# Editing an antibody Fv against a Chloroflexota glutaredoxin domain

The binder covers a surface made of strands, a neighbouring loop and the flanking helices of a glutaredoxin domain-containing protein from unclassified Chloroflexota. Exposed charges mix there with small nonpolar patches. Every structure and binding outcome here is computed, not measured.

Target: MTLVLYHRIADAECAAVRRIIVERGLKPRIDFQNVLTDAAEAFAAHGGERVPALWDGESLHQGRAAVLDALDGIR

Starting Fv: VH: QVQLKQSDAELVKPGASVKISCKASGYTSKIIFIHWVKQKPEQGLDWIGYIDLSSGEAKYNEKFKDKVTLTADKSSSTASMHLNSLTSEDSAVYFCKRAILPDTYWGQGTTLTVSS VL: DILMTQSHKFMSTSVGDRVSITCKASQDIDQSVAWYQQKPGRSPKVLIYSAYNRATGVPDRFTGSGSGTDFTLTISNVQSEDLTDYFCQQYYDVPPTFGVGTKLELK

Numbering is sequential along each chain, with no antibody scheme applied. Each step is compared with the incumbent, the best design so far.

## Step 1: heavy Y50G

Heavy Y50, in CDR-H2, rests against target A40. On a quick pass, the prediction is that glycine hurts binding.

Glycine makes no steady contact, and heavy F33 loses target A44. Heavy I100 shifts from target D38 to E41, while light Q89 gains a hydrogen bond to that aspartate. Removing the side chain probably leaves this helix poorly supported.

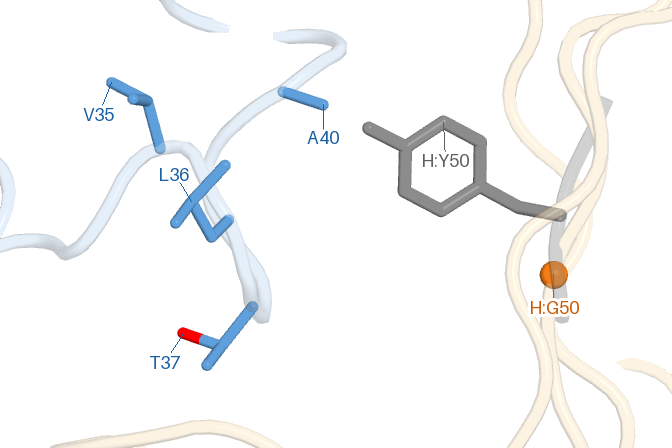
Heavy Y50G beside target V35, L36, T37 and A40, with the old side chain gray, the new one orange and the target blue. The close-ups each come from a single predicted structure, whose polar contacts are dashed; a bond that most other predictions lack is treated as absent in the text.

## Step 2: heavy F33K

Heavy F33, in CDR-H1, lies across target A40, E41 and A44, with a backbone hydrogen bond to E41. The expected effect of lysine on affinity is strongly detrimental.

Only the A40 contact survives, and small light-chain gains do not compensate. Despite the nearby glutamate, no salt bridge forms. A broad ring apparently covers this alanine-rich helix face better than a flexible, charged chain.

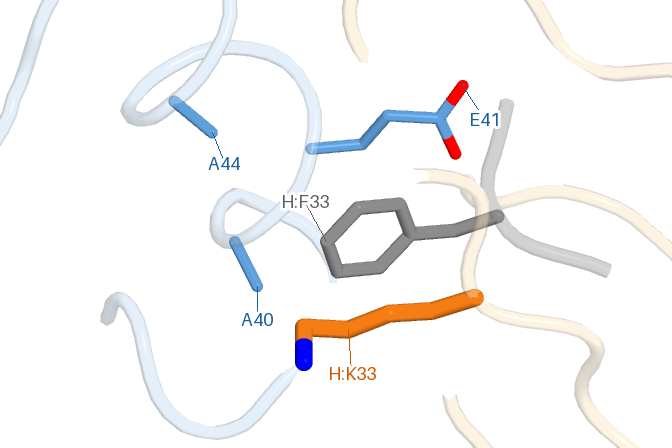
Heavy F33K with target A40, E41 and A44.

## Step 3: light Q89H

Light Q89, in CDR-L3, only grazes target D38. Against the incumbent, histidine logs as equivalent in predicted binding.

It hydrogen-bonds to D38, and light D93 bonds to target N34, but heavy I100 loses its hold on D38. The changes may simply cancel. The starting design stays.

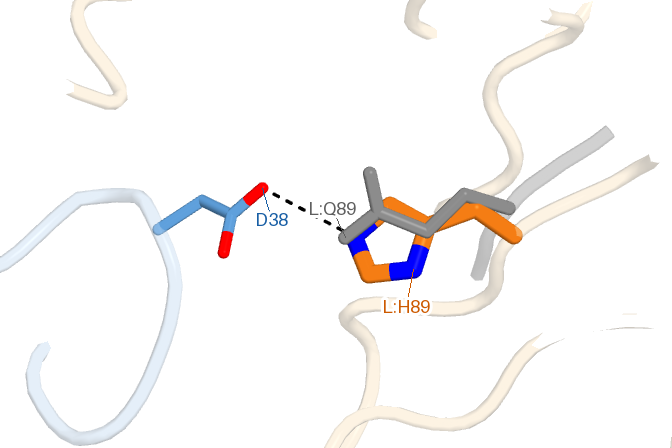
Light Q89H with target D38.

## Step 4: heavy Y50M/light Q31R

Heavy Y50 touches target A40, and light Q31, in CDR-L1, brushes target K27. Together the edits are predicted to make a tighter binder.

Methionine reaches target L36 as well as A40. Arginine lies against target D31 and hydrogen-bonds to the backbone of target I30. Light D93 picks up target I9, while heavy I100 and L101 lose contacts. A pliable nonpolar chain and a long hydrogen-bond donor both plausibly help, but their shares cannot be separated. The pair enters the incumbent.

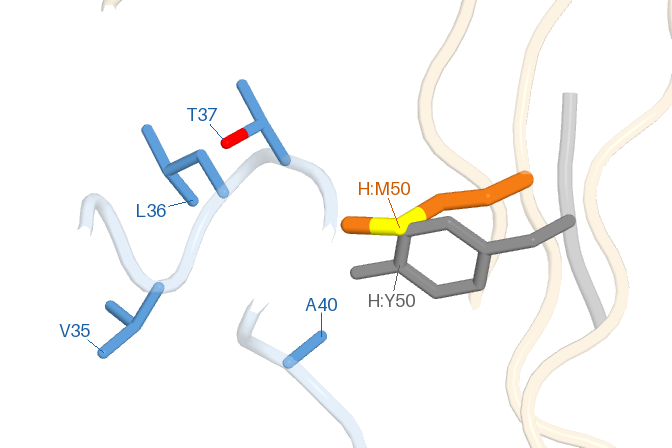
Heavy Y50M with target V35, L36, T37 and A40.

## Step 5: heavy A99R/light S32F

Heavy A99, in CDR-H3, sits against target D38, and light S32, in CDR-L1, is just within reach of target F32. A quick pass predicts that the pair hurts binding badly.

The complex has no reliable modelled arrangement, so new contacts cannot be read. Both edits enlarge small residues near the target. Crowding is plausible, but neither can be singled out.

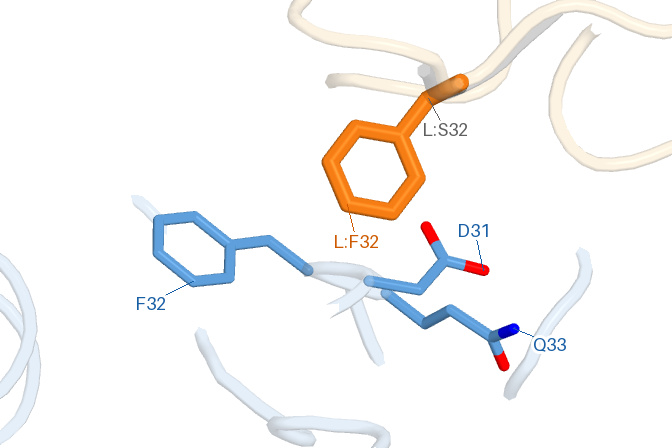
Light S32F near target D31, F32 and Q33, with the variant laid onto the earlier design's pose.

## Step 6: light Y91L

Light Y91, in CDR-L3, meets target D38 and makes a backbone hydrogen bond to target T37. The computed effect of leucine on affinity is beneficial.

Leucine keeps both interactions and also packs against T37. A compact, branched side chain seems to fit this loop better than a ring. The edit is carried forward.

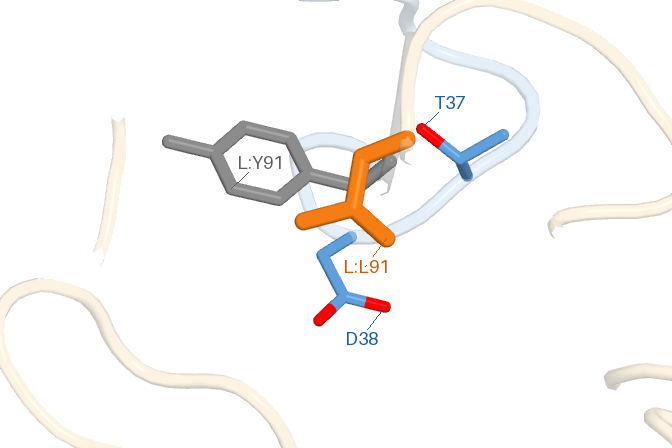
Light Y91L with target T37 and D38.

## Step 7: light V94I

Light V94, in CDR-L3, leans on target L36. Isoleucine logs as equivalent to the incumbent in the prediction.

It makes only glancing contact with target L36 and T37, so the extra carbon seems to add no useful packing. Valine stays.

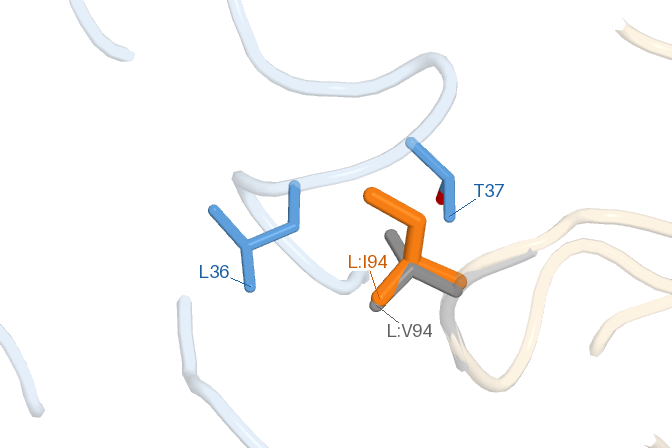
Light V94I with target L36 and T37.

## Step 8: heavy A99K

Heavy A99 is in contact with target D38. Lysine likely makes a far looser binder, according to the model.

It touches D38 without forming a salt bridge. Light R31 gains a bond to the backbone of target K27, but heavy I31 loses target A45 and light L91 loses target T37. A long side chain here may push its neighbours off the surface, which would also fit step 5.

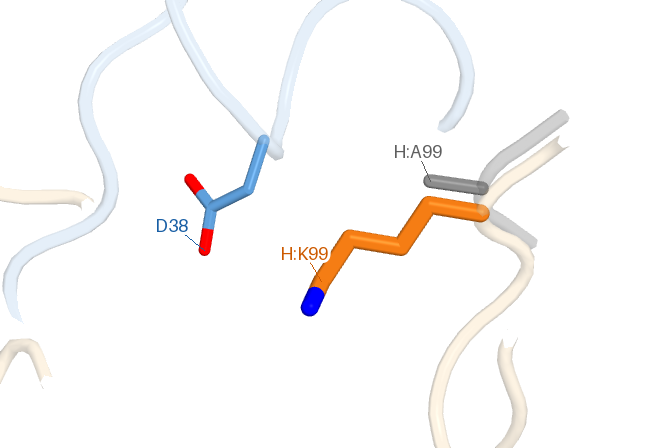
Heavy A99K with target D38.

## Step 9: light Y92W

Light Y92, in CDR-L3, packs against target I9 and makes a backbone hydrogen bond to target N34. On a quick pass, tryptophan is predicted to help binding.

It keeps both and spreads onto target H7, R18 and F32. Light D30 also reaches F32, and light R31 bonds to the backbone of target K27 and P28. The larger ring system probably fills a patch that tyrosine only partly covers. The edit joins the incumbent.

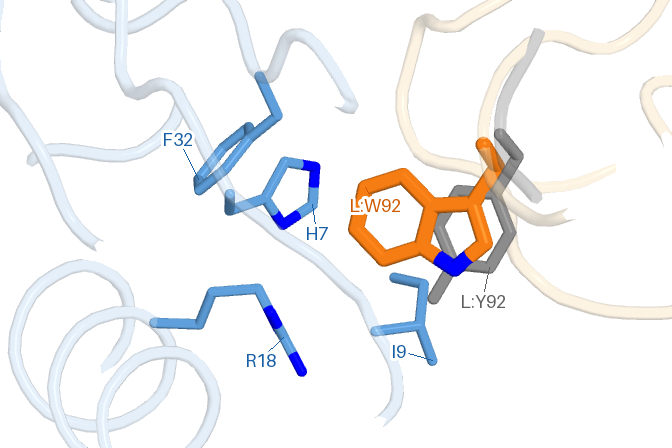
Light Y92W with target H7, I9, R18 and F32.

## Step 10: light S32I/W92T

Light S32 now hydrogen-bonds to the backbone of target F32, and light W92 covers target H7, I9, R18 and F32. The pair's expected effect on affinity is severely detrimental.

Isoleucine touches F32 but has no hydroxyl to bond with it. Threonine keeps only the backbone bond to target N34. Light D30 and R31 also lose packing, though light S50 gains a bond to target Q33. Either edit, or both, could account for the drop.

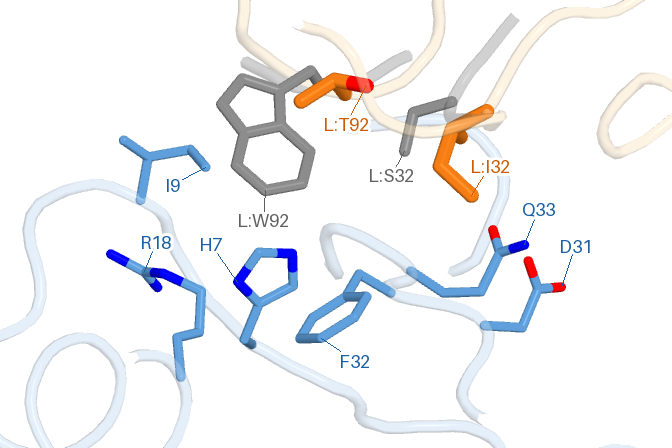
Light S32I/W92T with target H7, I9, R18, D31, F32 and Q33.

## Step 11: heavy F33Y/light L91H

Heavy F33 lies on target A40 and E41, while light L91 meets target D38 and bonds to T37. Against the incumbent, the pair logs as worse in predicted binding.

Tyrosine preserves the phenylalanine's contacts. Histidine keeps the backbone bond to T37 but leaves D38, and heavy H35 loses T37. Light Q89 bonds to D38, and heavy L101 reaches target A39. The losses cluster around light 91, though this step alone cannot assign the cause.

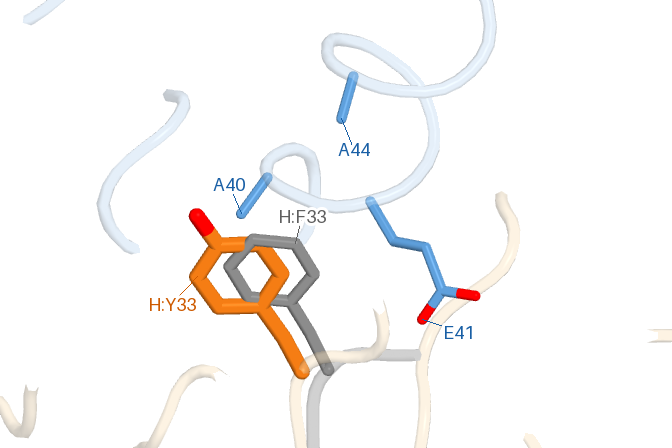
Heavy F33Y with target A40, E41 and A44.

## Step 12: light W92V

Light W92 spans target H7, I9, R18 and F32. Valine is predicted to make a looser binder.

Only the I9 contact and the backbone bond to target N34 remain, and light D30 lets go of target F32. Nonpolar character alone seems insufficient without the breadth of tryptophan.

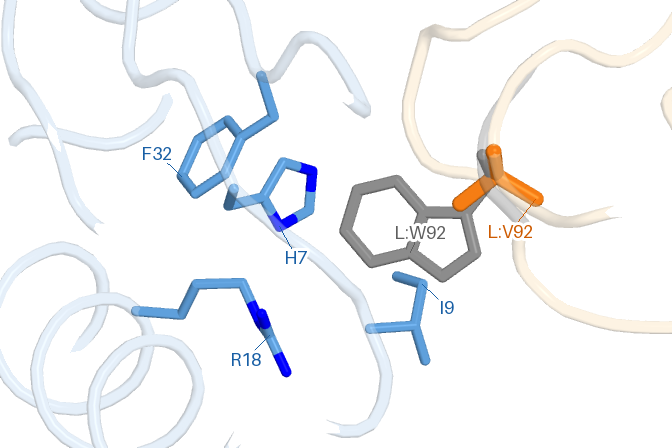
Light W92V with target H7, I9, R18 and F32.

## Step 13: heavy F33Y/light P96I

Heavy F33 covers target A40 and E41, and light P96, in CDR-L3, touches target T37. A quick pass predicts that the pair hurts binding.

Both new residues keep those contacts, and heavy H35 gains a bond to the T37 backbone. However, heavy M50 loses target A40 and light W92 loses target R18. Proline may help hold the loop's shape, although the edits are not separated here.

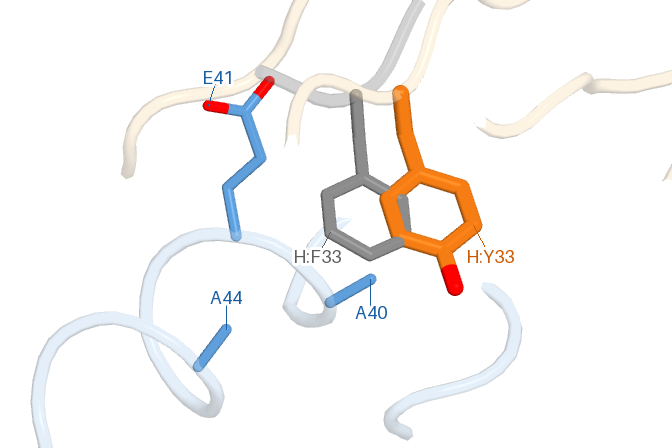
Heavy F33Y, from the F33Y/P96I variant, with target A40, E41 and A44.

## Step 14: light L91Y

Light L91 sits against target D38, with its backbone bond to target T37. The computed effect of restoring tyrosine is strongly detrimental to affinity.

The backbone bond persists, but the D38 packing goes. As in step 11, heavy H35 loses T37 and light Q89 bonds to D38. Rings appear to suit this spot less well than leucine.

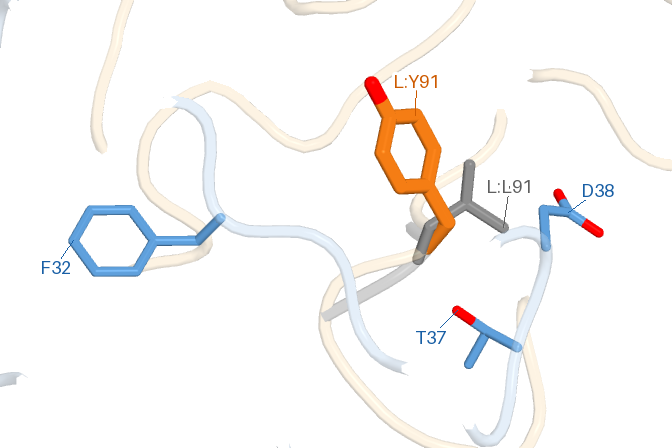
Light L91Y with target F32, T37 and D38.

## Step 15: light D28E

Light D28, in CDR-L1, skims target K27. Glutamate logs as equivalent to the incumbent in predicted binding.

The longer acid finds no lasting contact, suggesting that this peripheral position contributes little. Aspartate stays.

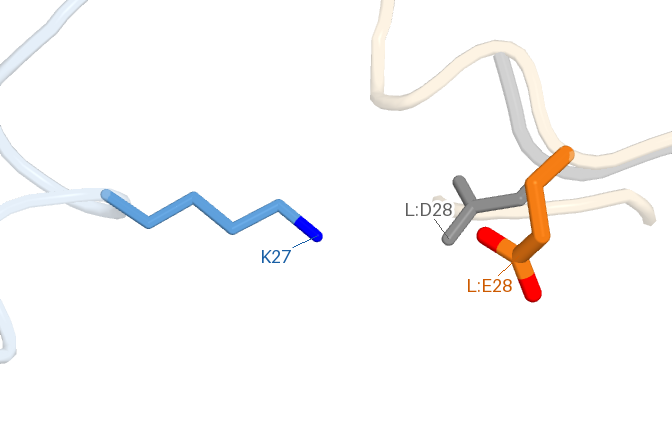
Light D28E with target K27.

## Step 16: heavy F33Y

Heavy F33 rests on target A40 and E41, with its backbone bond to E41. Tyrosine alone is expected to bind neither tighter nor looser.

The contacts hold, and light D28 gains a salt bridge to target K27 with no evident benefit. Either ring seems to serve, which points to light L91H and P96I as the likely liabilities in steps 11 and 13. Phenylalanine stays.

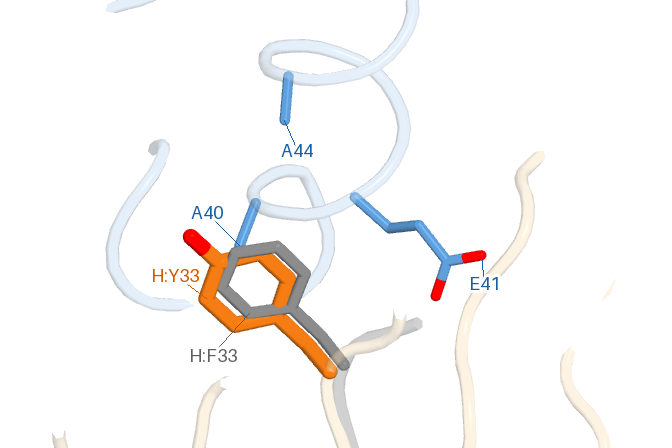
Heavy F33Y alone, with target A40, E41 and A44.

## Step 17: heavy L101P

Heavy L101, in CDR-H3, has only faint contact with target Q33 and D38. On a quick pass, proline seems binding-neutral in the model.

It grazes D38 alone, and there is apparently little here to lose. The incumbent stands.

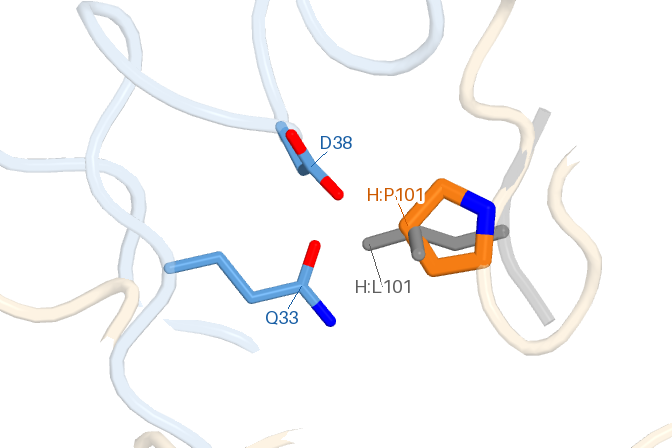
Heavy L101P with target Q33 and D38.

## The resulting design

The best design is the incumbent from step 9, carrying heavy Y50M and light Q31R/Y91L/Y92W. It is predicted to bind far better than the start, through a confidently modelled interface.

Final Fv: VH: QVQLKQSDAELVKPGASVKISCKASGYTSKIIFIHWVKQKPEQGLDWIGMIDLSSGEAKYNEKFKDKVTLTADKSSSTASMHLNSLTSEDSAVYFCKRAILPDTYWGQGTTLTVSS VL: DILMTQSHKFMSTSVGDRVSITCKASQDIDRSVAWYQQKPGRSPKVLIYSAYNRATGVPDRFTGSGSGTDFTLTISNVQSEDLTDYFCQQLWDVPPTFGVGTKLELK

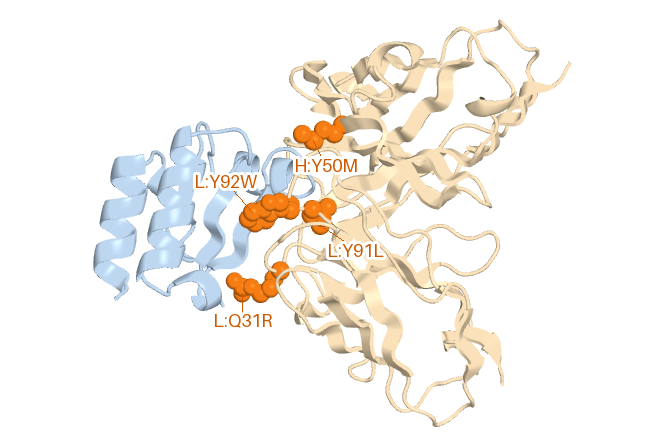
The whole final complex, with the target pale blue, the binder pale orange and side chains that differ from the start as orange spheres.

## What this target wants

The predictions favor tryptophan at light 92, over target H7, I9, R18 and F32, and leucine at light 91, beside target T37 and D38. On the helix bearing target A40 and E41, they favor phenylalanine or tyrosine at heavy 33. Methionine at heavy 50 and arginine at light 31 are supported as a pair, one covering target L36 and A40, the other bonding to exposed backbone.

Salt bridges join heavy K97 to target D38, heavy R98 to target E41 and light D30 to target K27, though no edit tests them. The predictions favor keeping heavy 99 small and, less certainly, retaining light S32 and P96.

They disfavor glycine at heavy 50, small side chains at light 92, rings at light 91, and lysine at heavy 33 or 99, even with a target acid close by. The edits tried at light 28, 89 and 94 and heavy 101 leave predicted binding about the same.